Substitutions in a minibinder for a porin opacity type domain-containing protein

The target is a porin opacity type domain-containing protein from uncultured Sulfurovum sp.

Target sequence: MHKIIISTLLLTSFTLAGPSYSFFGVQTSYLDYNHVSSPSLGLKYGVQQGMWRTTLNLDYAKSSNDTLTSFIIQADKGILQSAMKDSPFKPYVGFSLGMLQHDNSGTDKGYGIGLNTGVSYLLNDAIDLDLGYRYLSTSKMNNIKSLNSLNLSLHYFY

Starting binder sequence: DVDWDDDDDDDLEDSLDRPQRRAFAIFFAMPLEMILAMDDEDVDDDEFELAFSFMVVMFLFMLLWDFYFAPERRRKRRERRRLDRFDEREEEEE

Computed backbone of the complex, before any changes:
Amino acid sequence: MHKIIISTLLLTSFTLAGPSYSFFGVQTSYLDYNHVSSPSLGLKYGVQQGMWRTTLNLDYAKSSNDTLTSFIIQADKGILQSAMKDSPFKPYVGFSLGMLQHDNSGTDKGYGIGLNTGVSYLLNDAIDLDLGYRYLSTSKMNNIKSLNSLNLSLHYFY
Amino acid sequence: DVDWDDDDDDDLEDSLDRPQRRAFAIFFAMPLEMILAMDDEDVDDDEFELAFSFMVVMFLFMLLWDFYFAPERRRKRRERRRLDRFDEREEEEE
């Protein structure tokens, strides 16, 4: 009970940054889990607040006998900003939390926590091309212990 | 001639951003607290399905709601012109 309240207050404080810029994105991914390599499609919605970016990801991966649906929130922080000050390349690192559902002859459900890194390429004032890598360690899942993904996204800021 | 001021635009933008900030905090806190609090409890399938469905519905609602108010944000962003993606925040003037 008190853990939930404390965590909510901490996250609320963490998100009190100034003006934010929202974006919508589409994502294609290459997932590797449980000896299965599967393509994935996803929708992204997030906000950029200076050095921080927070993104919601809804991803769906399907192969002939295997379906993985995930809802992931990630928080990214820009790095190497001094070296990349005039560059359209903006590298970042971050962490991810998520809920996963894996269907393969049965249903396996659980949570994931992990780290991600990548680079955003600023195509223009409104569009970013993003290439990222995420490693999730799962909890409460029997068939998937970890999930690796290489993610390619197009972000539209509106 | 009527004298006008655009201070109301700032209040409108702040009013539009508060639900968004709260929604992100909830989306971040819920899976984290489930991971942290569930050391002693099993995850019920019905609770997982309800939470997952709630998060998907909230995601879609946030998209539609934000898109509905996007014209006001686009107008403000055109004034700024410069996009500061992952830029180091400017030092606060004290």

All structures and binding effects described here come from computation, not measurement.

The first variant carries p.Phe48Trp and p.Asp66Gly, both in the binder's second helix. The starting design cannot be placed reliably on the target, so the old residues have no assignable contacts. If both substitutions are made, binding is likely to be better. Binder Trp48 lies against target Met99, Leu100, Gln101 and Lys109, while Gly66 grazes target Tyr158. The broad indole ring plausibly supplies an anchor, although removing the aspartate may also help. This variant becomes the parent, the design on which further substitutions are made.

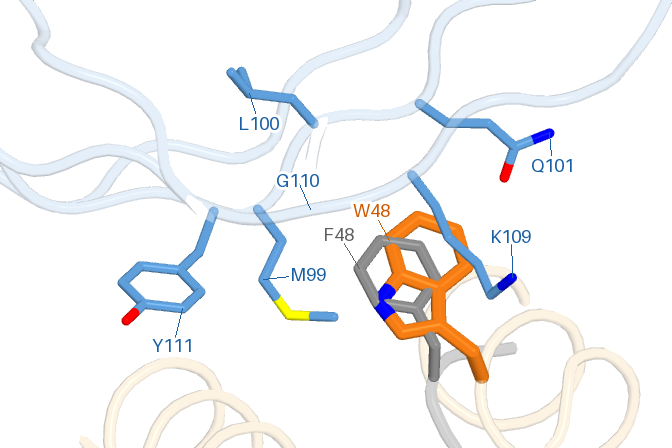
The p.Phe48Trp site beside target Met99, Leu100, Gln101 and Lys109, with the old side chain gray, the new one orange and target residues blue. These views use one predicted model apiece and draw its polar contacts as dashes; only those that persist from model to model count as bonds in the text.

Next come p.Arg21Gln and p.Asp39Ala in the first helix and p.Phe59Thr in the second. In the parent, Arg21 hydrogen-bonds to target Ser20 and Ser22, Asp39 bonds to target Tyr111, and Phe59 covers a patch including target Tyr45, Leu56, Leu58 and Phe71. Together, the substitutions yield a far tighter predicted binder and are kept. Gln21 has no stable partner here, Ala39 meets target Tyr111 and bonds through its backbone to target Lys140, and Thr59 touches only target Leu58. Binder Ile35 gains target Phe71 and Gly98, suggesting that reduced bulk lets the helices settle differently.

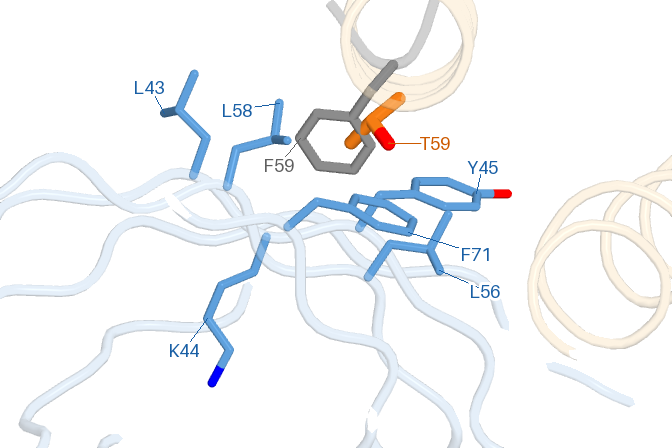
The p.Phe59Thr site with target Tyr45, Leu56, Leu58 and Phe71.

Another variant combines p.Phe24Glu, p.Asp40Gln and p.Phe52Ile. In the first helix, Phe24 rests on target Thr54 and Asp40 is peripheral; in the second, Phe52 meets target Thr69, Ser70, Phe71 and Met99. Predicted binding deteriorates versus the parent. Glu24 hydrogen-bonds to target Ser22 and Tyr45, but Ile52 retains only target Met99. The new polar bonds apparently cannot compensate for the missing aromatic rings.

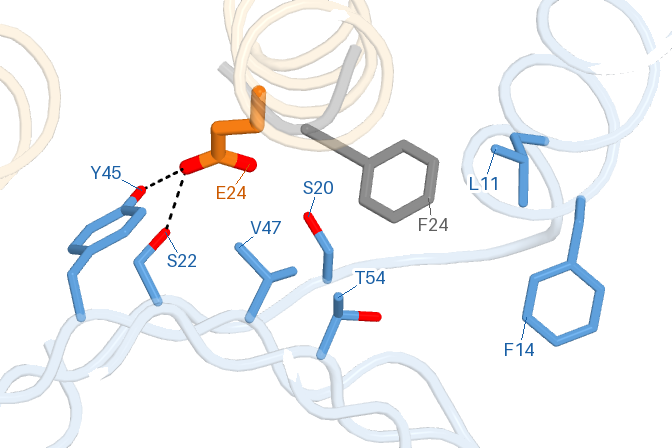
The p.Phe24Glu site with target Ser22, Tyr45, Val47 and Thr54.

The pair p.Met38His and p.Leu83Lys alters a first-helix methionine touching target Tyr111 and a loop leucine touching target Tyr21 and Phe157. This variant's engagement with the target likely fades sharply. His38 still meets target Tyr111, whereas Lys83 finds no lasting partner. A charged side chain probably suits the leucine's aromatic patch poorly, though the histidine may share responsibility.

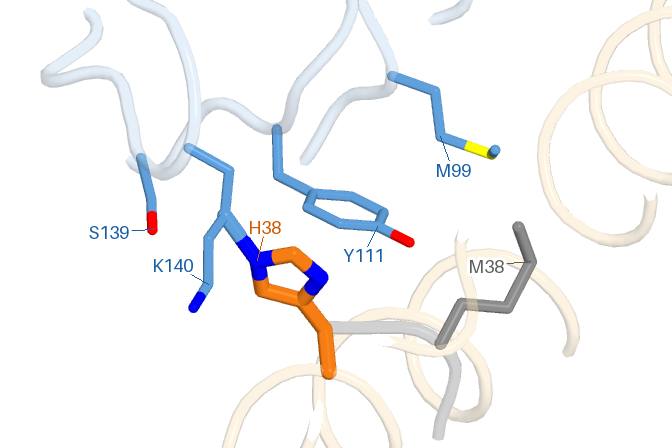
The p.Met38His site with target Met99, Tyr111 and Lys140.

Now consider p.Ile35Val, p.Met62Ile and p.Arg73Phe. The parent's Ile35 sits against target Phe71, Leu97, Gly98 and Met99, while its second-helix Met62 and Arg73 touch target Tyr45 and Tyr158, respectively. If these substitutions are made, binding is likely to be much poorer. No dependable arrangement of the complex emerges. Disturbed packing along both helices is a possible cause, but there are no new contacts to examine.

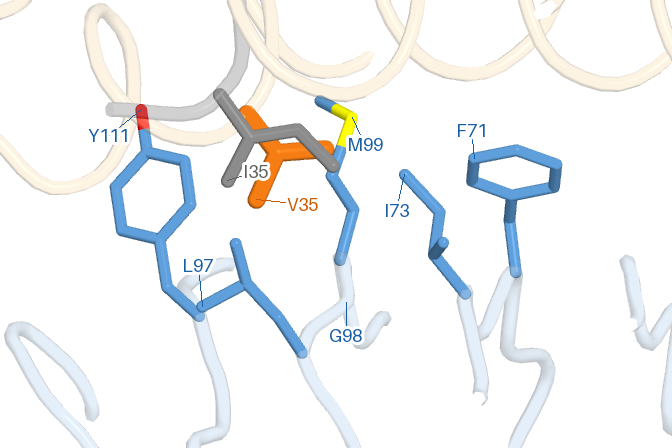
The p.Ile35Val site, with the variant overlaid on the parent's pose, near target Phe71, Leu97 and Met99.

In the variant with p.Ala37Glu, p.Met38Ala and p.Glu88Leu, the replaced residues are an alanine grazing target Lys3, the methionine on target Tyr111 and a loop glutamate on target Met51. These substitutions yield a looser predicted binder. Ala38 keeps target Tyr111 and gains a backbone bond to target Lys140, while Leu88 moves to target Gln81. Binder Ile35 loses target Phe71, so the first helix may be less well seated.

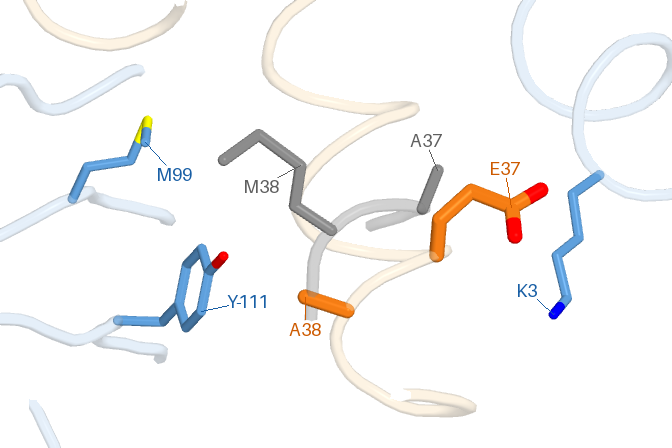
The p.Met38Ala and p.Ala37Glu sites with target Lys3, Met99 and Tyr111.

Two alanines grow with p.Ala37Gln and p.Ala70Met. Ala37 lies at the edge of contact with target Lys3, and Ala70, in the second helix, touches target Tyr158. Predicted binding holds about steady, and the parent is retained. Met70 reaches target Phe24 and Tyr156 as well as Tyr158, while Gln37 remains marginal. Added contact therefore need not bring a predicted advantage.

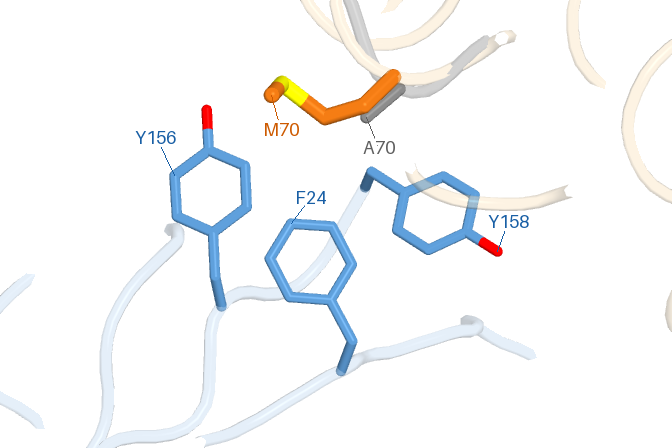
The p.Ala70Met site with target Phe24, Tyr156 and Tyr158.

The substitutions p.Gln20Leu, p.Ala29Gly and p.Glu41Pro span the first helix and the following loop. Gln20 hydrogen-bonds to target Ser20 and Ser22, Ala29 touches target Leu11, and the Glu41 backbone bonds to target Lys140. The variant's engagement likely weakens. All three new residues make only glancing contact, and the binder shifts. Leucine cannot form side-chain hydrogen bonds and proline restricts the backbone; either could contribute.

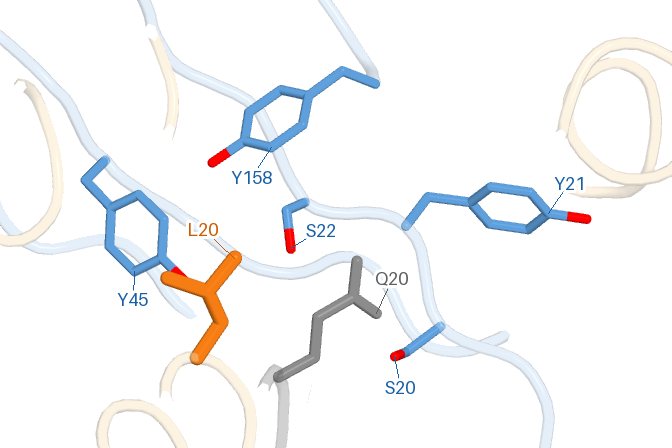
The p.Gln20Leu site with target Ser20, Ser22, Tyr45 and Tyr158.

The next combination is p.Phe52Asp, p.Gly66Ile and p.Arg85Tyr. Phe52 occupies the patch around target Phe71 and Met99, and Gly66 skims target Phe24 and Tyr158. Loop residue Arg85 forms a salt bridge with target Asp128 and bonds to the backbone of target Asn124. With these substitutions, binding is likely to be far poorer. The binder no longer adopts a reliable position. Charge on a nonpolar patch, crowding at the glycine site and loss of the salt bridge are all plausible causes.

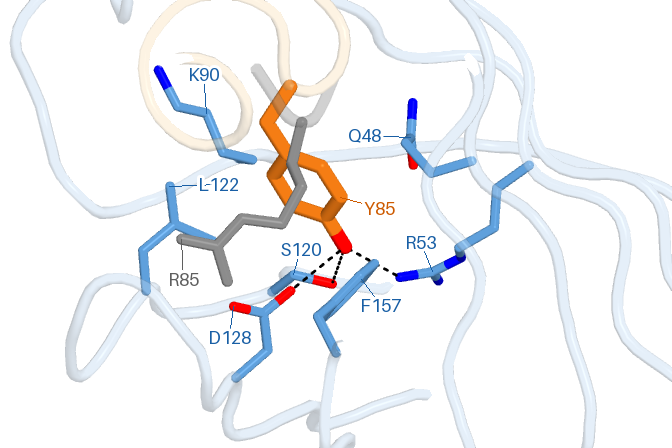
The p.Arg85Tyr site with target Gln48, Leu122, Asp128 and Phe157.

Within the binder's C-terminal loop, p.Arg82Tyr and p.Glu88Gln replace an arginine that brushes target Tyr21 and the glutamate beside target Met51. Applied to the parent, they yield a looser predicted binder. Tyr82 lies against target Asn124 and Asp125, Gln88 meets target Gln81, and binder Arg74 loses target Ala126. These exchanges do not clearly explain the decline.

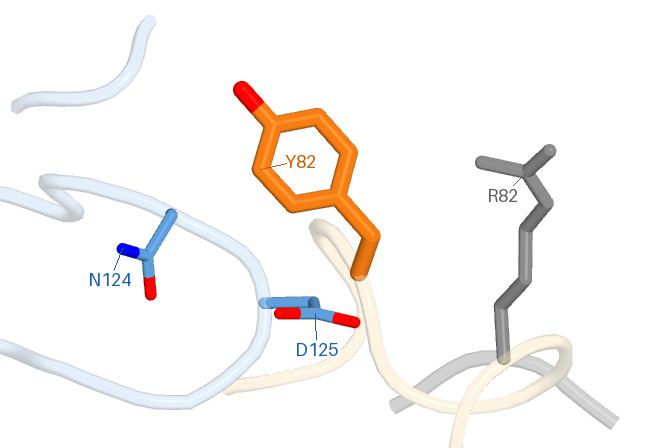
The p.Arg82Tyr site, with the parent overlaid on the variant's pose, near target Asn124 and Asp125.

Two rings are replaced in p.Phe28Val and p.Phe69Ile. First-helix Phe28 touches target Thr54 and Ile73, whereas second-helix Phe69 has no persistent partner. Predicted binding improves over the parent, and both substitutions are carried forward. Val28 keeps target Thr54, Ile69 reaches target Tyr158, and binder Gln20 trades its bond to target Ser22 for bonds to target Tyr45 and Tyr158. The smaller branched residues may permit a closer fit, though their contributions cannot be separated.

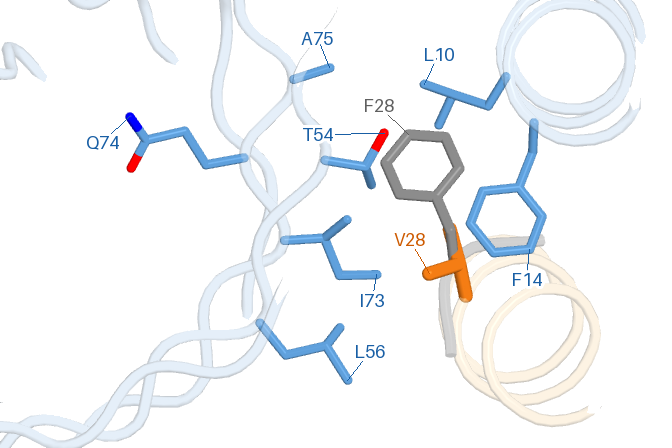
The p.Phe28Val site with target Thr54, Leu56 and Ile73.

This parent then receives p.Asp7Glu, p.Ile35Val and p.Phe67Tyr. Loop residue Asp7 makes no lasting contact, Ile35 holds its patch around target Leu97, and second-helix Phe67 grazes target Phe24. The variant's engagement likely falls steeply. Val35 retains target Leu97 and Met99 but loses target Phe71 and Gly98, and neither Glu7 nor Tyr67 has a stable partner. Both variants containing Val35 fare badly, suggesting that isoleucine's extra carbon matters, although neither tests it alone.

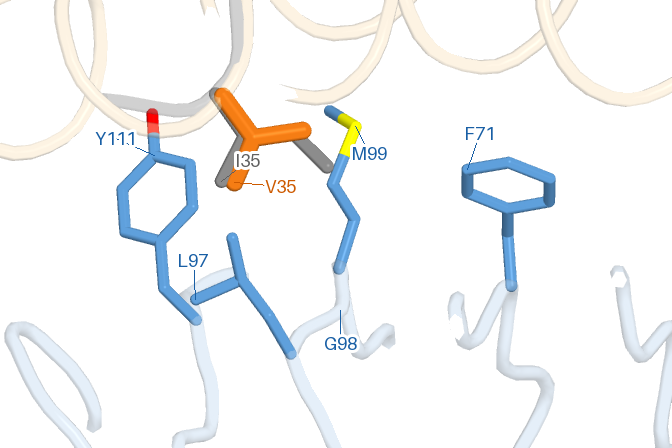
The p.Ile35Val site with target Phe71, Leu97, Gly98 and Met99.

Along the first helix, p.Val28Thr and p.Glu33Leu change the valine on target Thr54 and a glutamate just reaching target Ser7. If both are made, binding is likely to be comparable, and the parent stays. Thr28 makes only faint contact, while Leu33 settles against target Ser7. Either both positions are tolerant or small effects cancel.

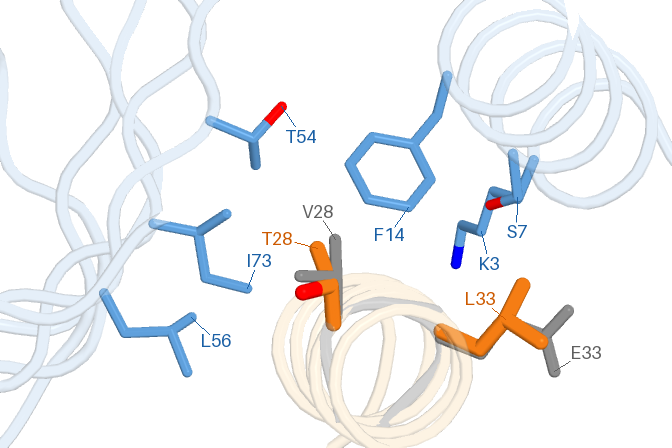
The p.Val28Thr and p.Glu33Leu sites with target Ser7, Thr54, Leu56 and Ile73.

The same helix hosts p.Arg18Ala, p.Ala29Gly and p.Leu32Thr. Arg18 has no regular partner, Ala29 touches target Leu11, and Leu32 touches target Leu97. The substitutions yield a tighter predicted binder, which becomes the parent. Thr32 preserves the contact with target Leu97, while Ala18 and Gly29 make no sustained contact. The contacts do not account for the gain. Gly29 also appears in an earlier, poorer variant, which shows the risk of judging one substitution by its group.

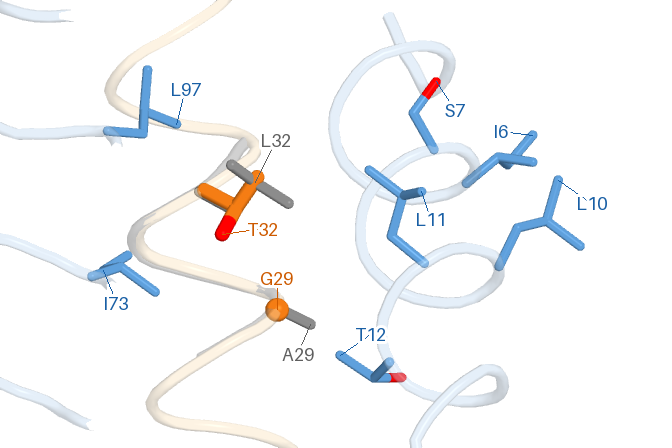
The p.Leu32Thr and p.Ala29Gly sites with target Leu11, Ile73 and Leu97.

In the second helix, p.Glu49Asp and p.Met55Phe alter a glutamate salt-bridged to target Lys109 and a methionine lying against target Phe71 and Met99. Predicted binding deteriorates greatly, and the complex has no well-defined arrangement. Aspartate may be too short for the salt bridge, or a rigid ring may not fit where flexible methionine does.

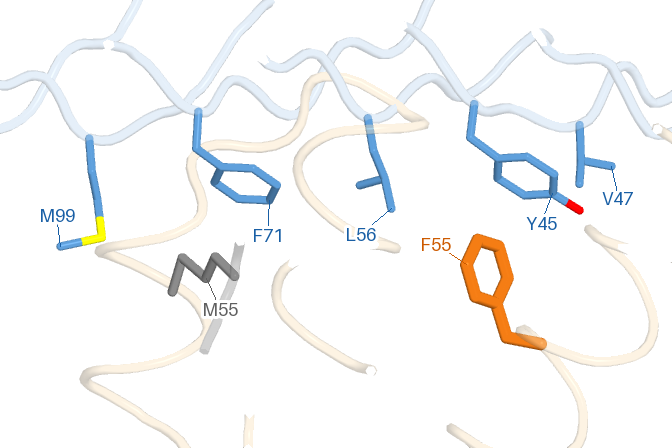
The p.Met55Phe site, with the variant overlaid on the parent's pose, near target Leu56, Phe71 and Met99.

Another variant joins p.Phe24Trp, p.Trp48Arg and p.Arg74Lys. Binder Phe24 now covers target Tyr45, Gly46, Val47, Thr54 and Leu56, and Trp48 lies on the patch including target Met99 and Lys109. Second-helix Arg74 forms a salt bridge with target Asp125. Engagement likely fades severely, and the variant cannot be positioned with confidence. Arg48 may be repelled by target Lys109, Trp24 may be too large, and Lys74 may not reproduce arginine's reach.

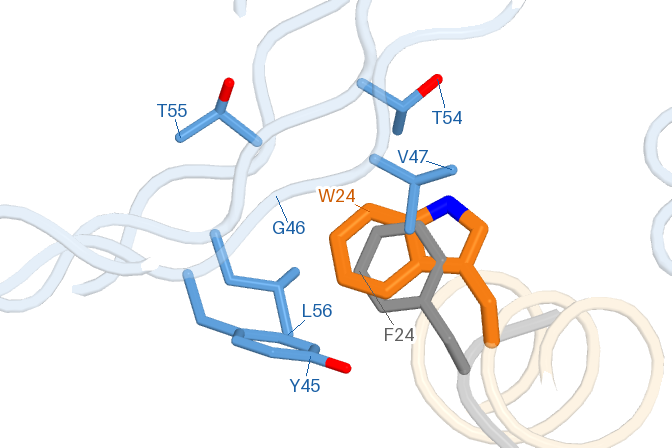
The p.Phe24Trp site with target Tyr45, Val47, Thr54 and Leu56.

Near the binder's termini, p.Val2Leu and p.Glu93Ala replace loop residues with no lasting target contact. If both are made, binding is likely to be comparable, and neither is adopted. The new residues also lack partners, which probably explains the indifference.

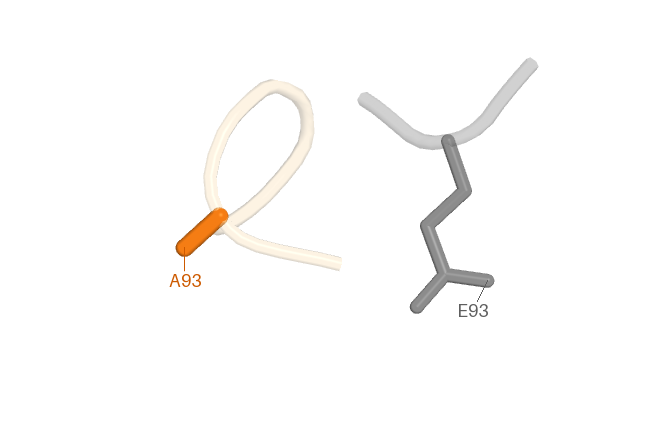
The p.Glu93Ala site, with the parent overlaid on the variant's pose and no target residue near enough to draw.

The best design overall carries p.Arg18Ala, p.Arg21Gln, p.Phe28Val, p.Ala29Gly, p.Leu32Thr, p.Asp39Ala, p.Phe48Trp, p.Phe59Thr, p.Asp66Gly and p.Phe69Ile. It is predicted to bind far better than the starting design, with a confidently modelled interface.

Its sequence is: DVDWDDDDDDDLEDSLDAPQQRAFAIFVGMPTEMILAMADEDVDDDEWELAFSFMVVMTLFMLLWGFYIAPERRRKRRERRRLDRFDEREEEEE

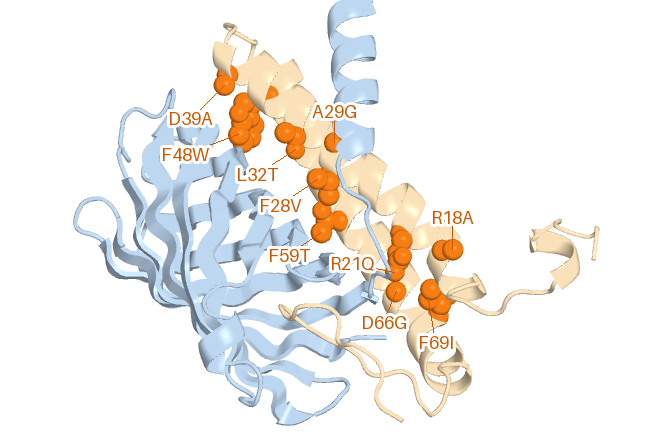
The whole final complex, with the target pale blue, the binder pale orange and side chains that differ from the start as orange spheres.

The predictions favor a binder that lays well-fitted nonpolar side chains across the target's strands, although each positional preference is inferred from grouped substitutions. Binder Ile35, Phe52 and Met55 gather around target Phe71 and Met99, with the large ring of Trp48 alongside. Binder Phe24 covers the patch around target Tyr45, and Leu83 offers a nonpolar partner to target Tyr21 and Phe157. Smaller residues appear to serve better than phenylalanine at binder positions 28, 59 and 69.

Around this packing, the favored design uses Gln20 to hydrogen-bond to target Tyr45 and Tyr158, and Gln21 to reach target Ser20 and Ser22. Its acidic Asp42, Glu49 and Asp87 pair with target Lys140, Lys109 and Lys90, and its Arg74 and Arg85 pair with target Asp125 and Asp128. The predictions disfavor variants that put charge at binder positions 24, 48, 52 or 83, shorten Ile35, or replace the salt-bridging Glu49, Arg74 or Arg85.